User: A tryptophan on a strand marks this site on a VRR-NUC domain protein from Rhodobacterales, and I have a 74-residue minibinder for it.

Target: MSNAETDIHNRILVALSREFHPRGIFWRQNAGRVRSDRGAWISLGPTGISDIVGVLDGRSVFVEVKTATGKQRKAQKNFQAAVERAGGLYLVARSPDEAISALADATRR

Starting binder: MKKFLEITFVFKKKGSKSPDFDDKNFEMVFITDLSYFKTKKEMKEFIKKAYKVATKEAKDNGLEPDKMKFTIEE

How do they meet?

Model: The binder's second strand pairs with the backbone of target Arg28 and Asn30, while its second helix lies against target Ile25 and Trp27. Every structure and binding outcome here comes from computational prediction rather than measurement.

User: Call the best design so far the reference, with each step making a swap in it. Does p.Val53Ala compromise binding relative to the start?

Model: Yes, severely, the prediction says. Val53, in the binder's second helix, rests against target Ile25 and Trp27. With alanine, no reliable bound arrangement emerges, perhaps because a lone methyl group cannot cover that hydrophobic patch.

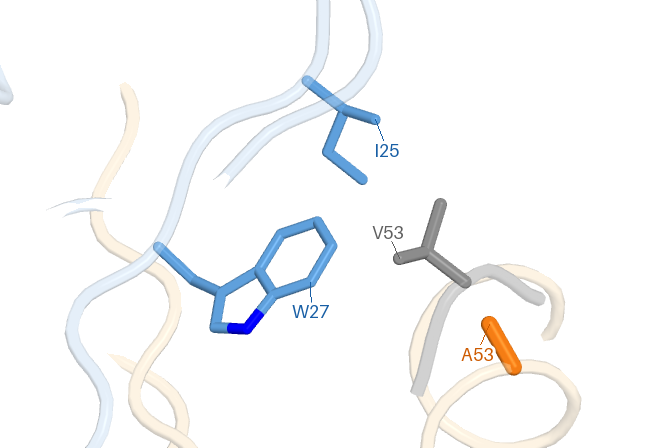
The p.Val53Ala swap, with the old side chain gray, the new one orange, and target Ile25 and Trp27 blue. Each close-up shows one of several predicted models, with close polar atoms joined by dashes; only those that persist from model to model count as bonds in the text.

User: Would the p.Phe4Asn variant bind less well than the reference?

Model: Yes, it is predicted to bind far less well. Phe4, on the binder's first strand, lies against target Ala4, Glu5 and Val14. Small, polar asparagine leaves the binder's placement uncertain, presumably for want of the ring's broad nonpolar surface.

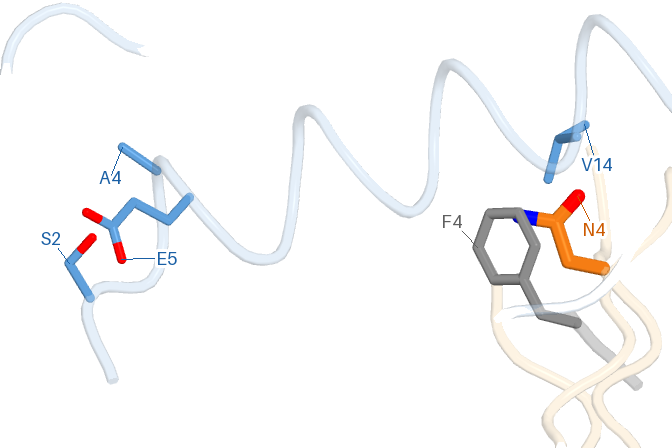
The p.Phe4Asn swap beside target Ala4, Glu5 and Val14.

User: Should I expect p.Phe30Leu to boost binding?

Model: No, expect a steep decline. Phe30, on the binder's pairing strand, nestles against target Ile25, Phe26 and Trp27. Leucine is also hydrophobic but yields no dependable complex, suggesting that the ring's size or flatness matters.

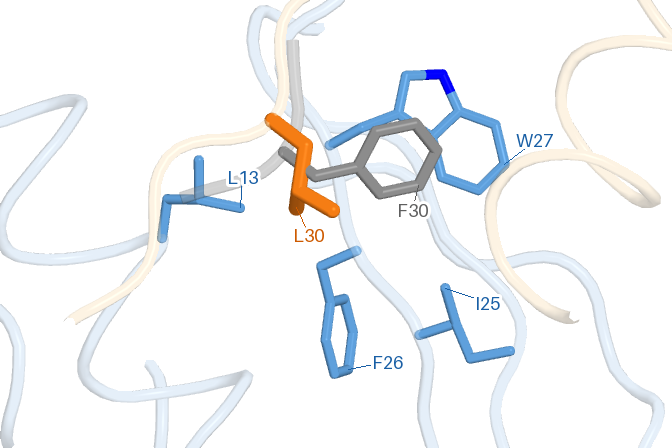
The p.Phe30Leu swap with target Ile25, Phe26 and Trp27.

User: What is the expected binding outcome of p.Phe4Tyr?

Model: Improved binding is predicted, and this becomes the reference. Tyrosine keeps the packing against target Ala4, Glu5 and Val14 and adds a hydrogen bond to Glu5. That bond may help in this design, though retaining the ring probably matters more.

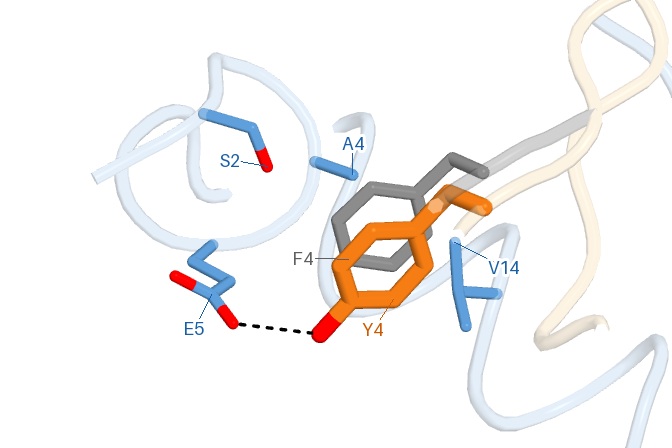
The p.Phe4Tyr swap near target Ala4, Glu5 and Val14.

User: Does p.Phe26Tyr compromise binding relative to that reference?

Model: Yes, modelled binding weakens. This binder loop residue keeps target Gly32 but trades Gln29 and Ala31 for Leu44. Binder Tyr36 also leaves target His21. New contacts, from binder Phe21 to target Val34 and binder Glu42 to target His21, apparently do not compensate.

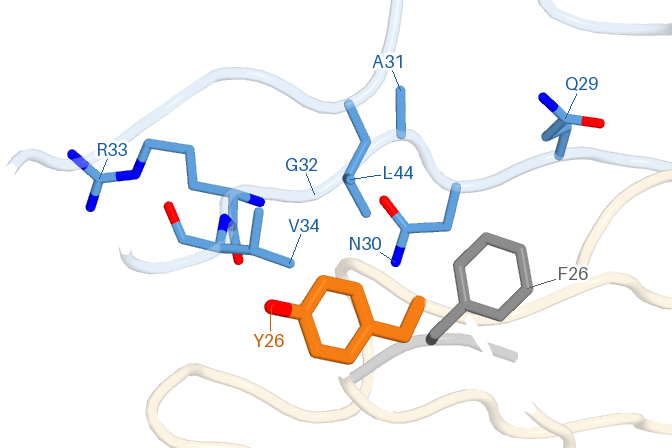
The p.Phe26Tyr swap amid target Gln29, Ala31, Gly32 and Leu44.

User: Would p.Phe46Lys bind less well than the reference?

Model: Yes, far less well, by prediction. Phe46, in the binder's second helix, only grazes target His21, yet the lysine variant cannot be placed reliably. So faint a contact hardly explains this; the ring may support the binder's own fold.

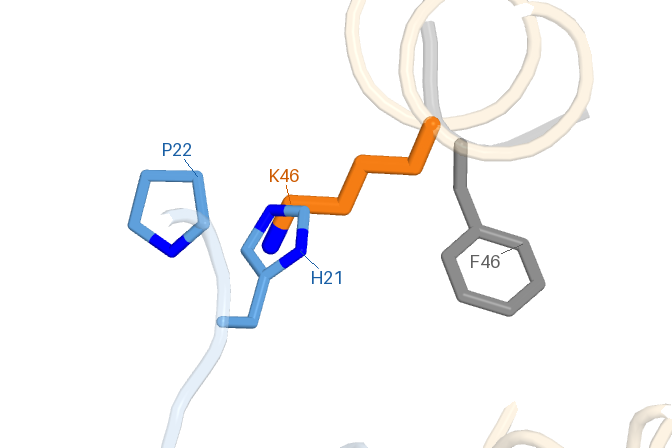
The p.Phe46Lys variant laid onto the earlier design's pose, near target His21 and Pro22.

User: Should I expect a boost from p.Thr32Met?

Model: Yes, a boost is predicted, and Met32 joins Tyr4 in the reference. Threonine, on the pairing strand, scarcely reaches target Val14, Ser17 and Arg18. Longer, flexible methionine settles against Ser17, Arg18 and His21, probably filling spare room. Hydrogen bonds also appear from binder Ser35 to target Arg18 and from binder Tyr36 to the backbone of target His21.

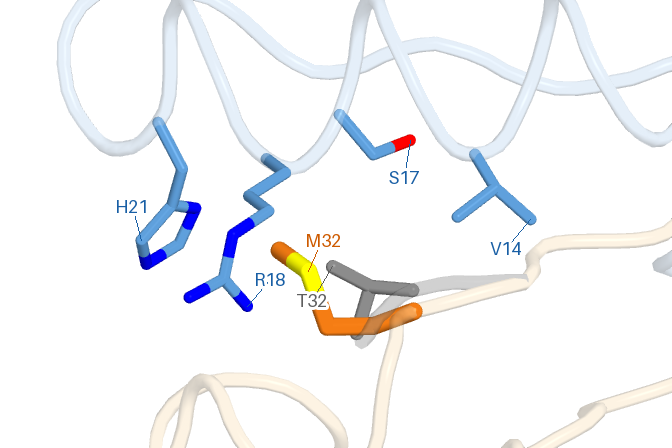
The p.Thr32Met swap beside target Val14, Ser17, Arg18 and His21.

User: What outcome is expected for p.Ile31Leu?

Model: Predicted binding is essentially unchanged, so Ile31 stays. From the pairing strand, both residues touch target Asn10, Leu13 and Val14 and hydrogen-bond through their backbone to Ser17. Leucine also reaches target Ala4, without evident benefit.

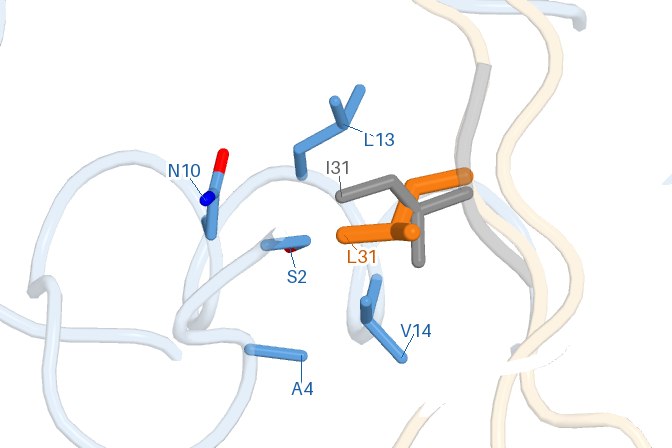
The p.Ile31Leu swap with target Ala4, Asn10, Leu13 and Val14.

User: Does p.Glu57Gln compromise binding?

Model: No, its computed binding matches the reference, which stands. Glu57, in the binder's second helix, leans on target Trp27. Glutamine instead packs against target Gln29 and hydrogen-bonds to it and the Arg33 backbone. Binder Phe26 and Asp60 pick up target Ala31 and Trp41, respectively, so added contacts need not mean improvement.

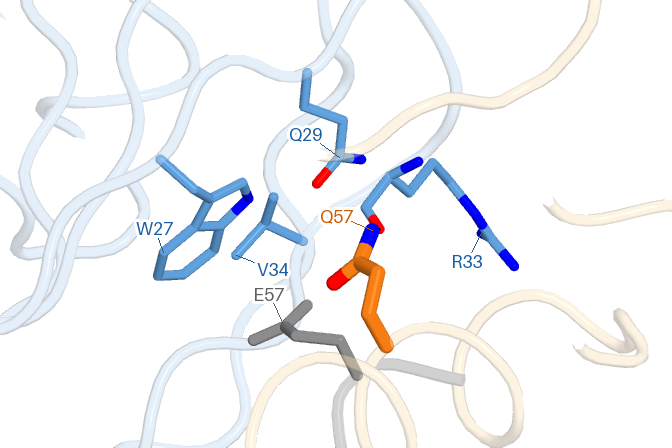
The p.Glu57Gln swap near target Trp27, Gln29 and Arg33.

User: With Met32 in the binder, would p.Phe26Tyr bind less well than the reference?

Model: No, it is predicted to bind about as well, and is not kept. Here the loop phenylalanine merely brushes target Asn30 and Gly32, and tyrosine brushes Asn30 and Ala31. There may now be less packing to lose.

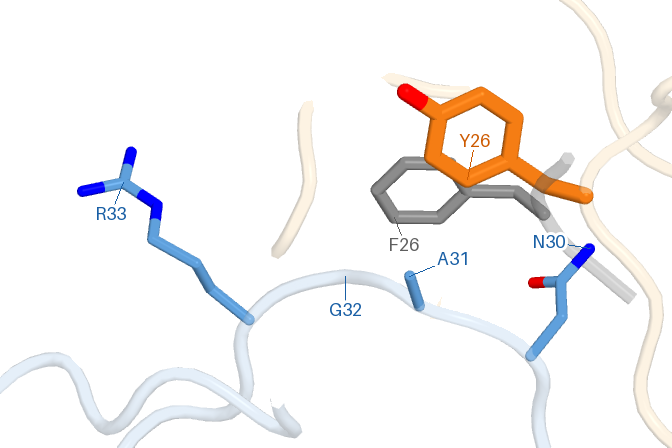
The p.Phe26Tyr swap beside target Asn30, Ala31 and Gly32.

User: Should I expect p.Glu57Arg to boost binding?

Model: No, expect no change; Glu57 remains. Arginine still rests on target Trp27 and adds a hydrogen bond to Gln29, while binder Glu27 loses a backbone hydrogen bond to target Asn30. Negative, neutral and positive side chains fare alike, so charge seems unimportant here.

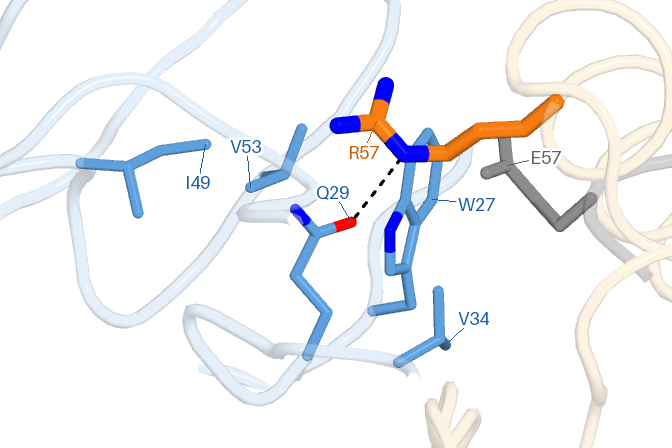
The p.Glu57Arg swap with target Trp27 and Gln29.

User: What is the expected outcome of p.Met32Arg?

Model: Diminished binding is predicted. Arginine keeps target Ser17 and His21 but loses Arg18, possibly through repulsion between like charges. Binder Ile31, Ser35 and Tyr36 also lose their hydrogen bonds to target Ser17, Arg18 and His21, respectively.

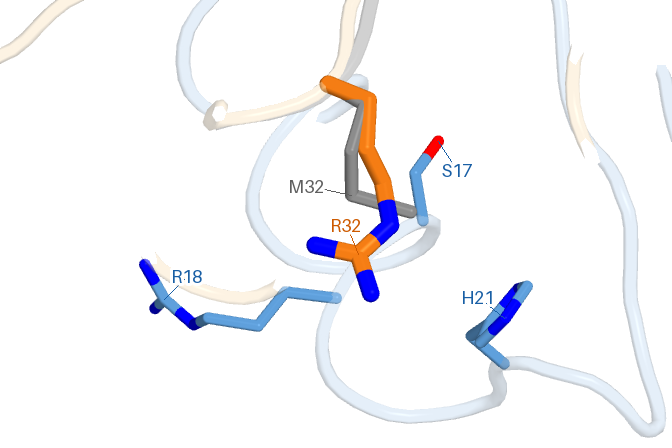
The p.Met32Arg swap near target Ser17, Arg18 and His21.

User: Does the reversal p.Tyr4Phe compromise binding?

Model: No, it roughly matches the reference in the prediction, and Tyr4 stays. Packing against target Ala4, Glu5 and Val14 survives, while the hydrogen bond to Glu5 goes. Despite the earlier gain, the hydroxyl looks dispensable in this background.

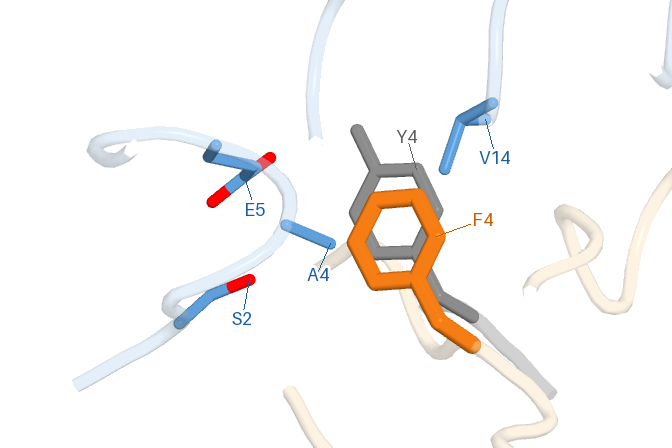
The p.Tyr4Phe swap beside target Ala4, Glu5 and Val14.

User: Would p.Met32Tyr bind less well than the reference?

Model: Yes, predicted binding is far weaker. Tyrosine touches target Ser17 and His21, even hydrogen-bonding to the latter, but gives up Arg18. Binder Ile31 and Ser35 again lose their hydrogen bonds. As with arginine, a bulkier side chain may push its neighbours out of place.

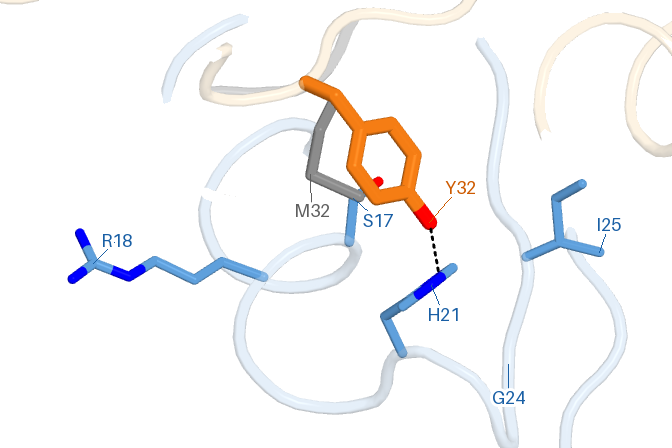
The p.Met32Tyr swap with target Ser17, Arg18 and His21.

User: Should I expect p.Phe70Val to boost binding?

Model: Yes, a boost is expected, and Val70 enters the reference. Neither residue, on the binder's third strand, makes lasting contact with the target, though binder Lys2 now meets target Glu5. The contacts leave the cause unclear; a shift in the binder's internal packing is one possibility.

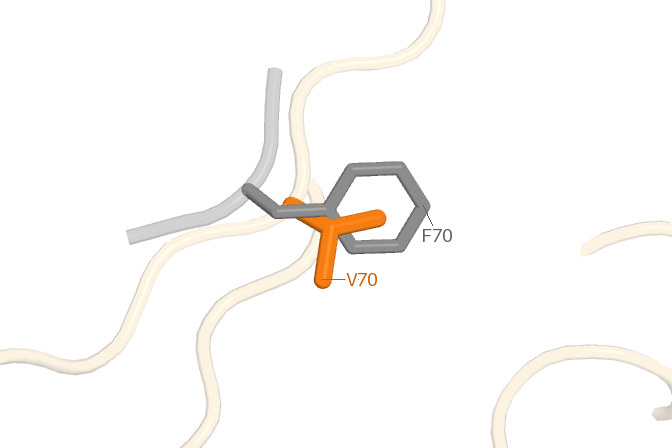
The p.Phe70Val swap, with no target residue close enough to draw.

User: What outcome is expected for p.Glu27Lys?

Model: Probably unchanged binding, according to the model, so Glu27 stays. Both residues hydrogen-bond to target Asn30 through the pairing strand's backbone, which may be why reversing the charge matters little. Binder Phe26 gains target Leu44, while binder Lys2 loses target Glu5.

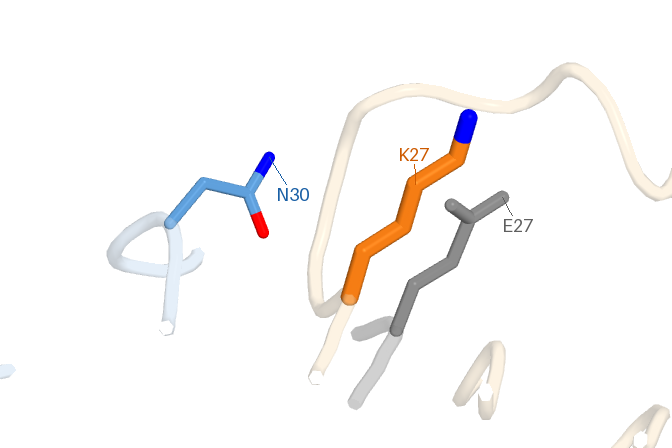
The p.Glu27Lys swap beside target Asn30.

User: Does p.Ser35Asp compromise binding?

Model: No, predicted binding matches the reference, which keeps Ser35. In this binder loop, a hydrogen bond to target Arg18 becomes a salt bridge. The cost of drawing a charge away from water may offset the added attraction.

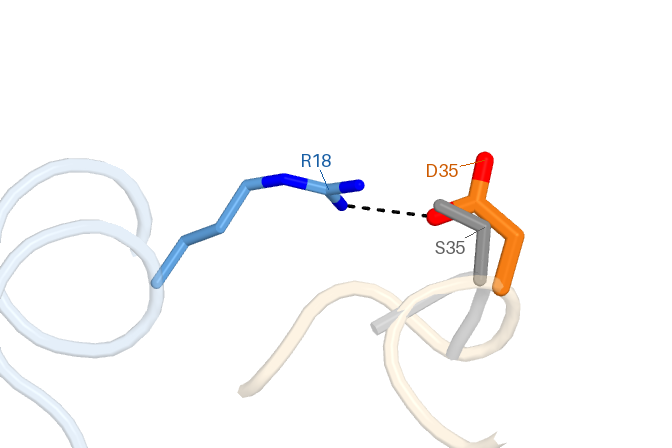
The p.Ser35Asp swap near target Arg18.

User: Which design comes out best overall?

Model: The one carrying p.Phe4Tyr + p.Thr32Met + p.Phe70Val. Its predicted binding is far better than the start's, and its interface is modelled with confidence.

Final binder: MKKYLEITFVFKKKGSKSPDFDDKNFEMVFIMDLSYFKTKKEMKEFIKKAYKVATKEAKDNGLEPDKMKVTIEE

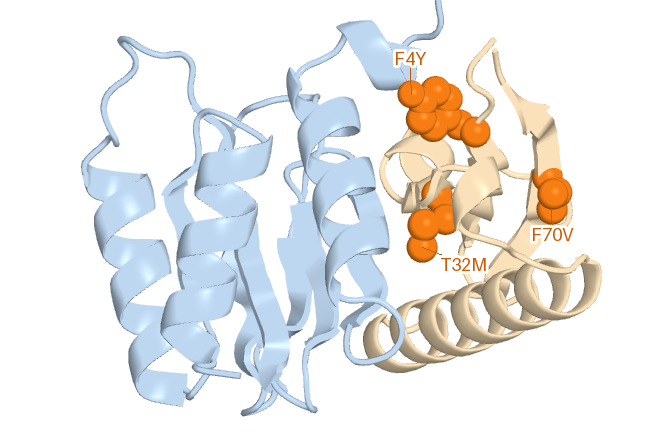
The whole final complex, target pale blue and binder pale orange, with side chains that differ from the start as orange spheres.

User: What does this target want from a binder?

Model: The predictions favor a strand pairing with target Arg28 and Asn30, surrounded by well-fitted hydrophobic side chains. Binder Phe30 and Val53 cover target Ile25 and Trp27. An aromatic ring at binder position 4 and isoleucine or leucine at 31 meet the helical surface around target Val14. Flexible methionine at binder position 32 fits against target Ser17, Arg18 and His21, while binder Asp33 and Ser35 give that arginine polar partners.

They also favor valine over phenylalanine at binder position 70, away from the interface, and tolerate charge changes at 27, 35 and 57. They argue against shrinking binder Val53, removing the rings at 4 or 30, replacing Phe46 with lysine, or putting arginine or tyrosine at 32. Tyrosine at binder position 26 is neutral at best, and an extra hydrogen bond or salt bridge is no assurance of better predicted binding.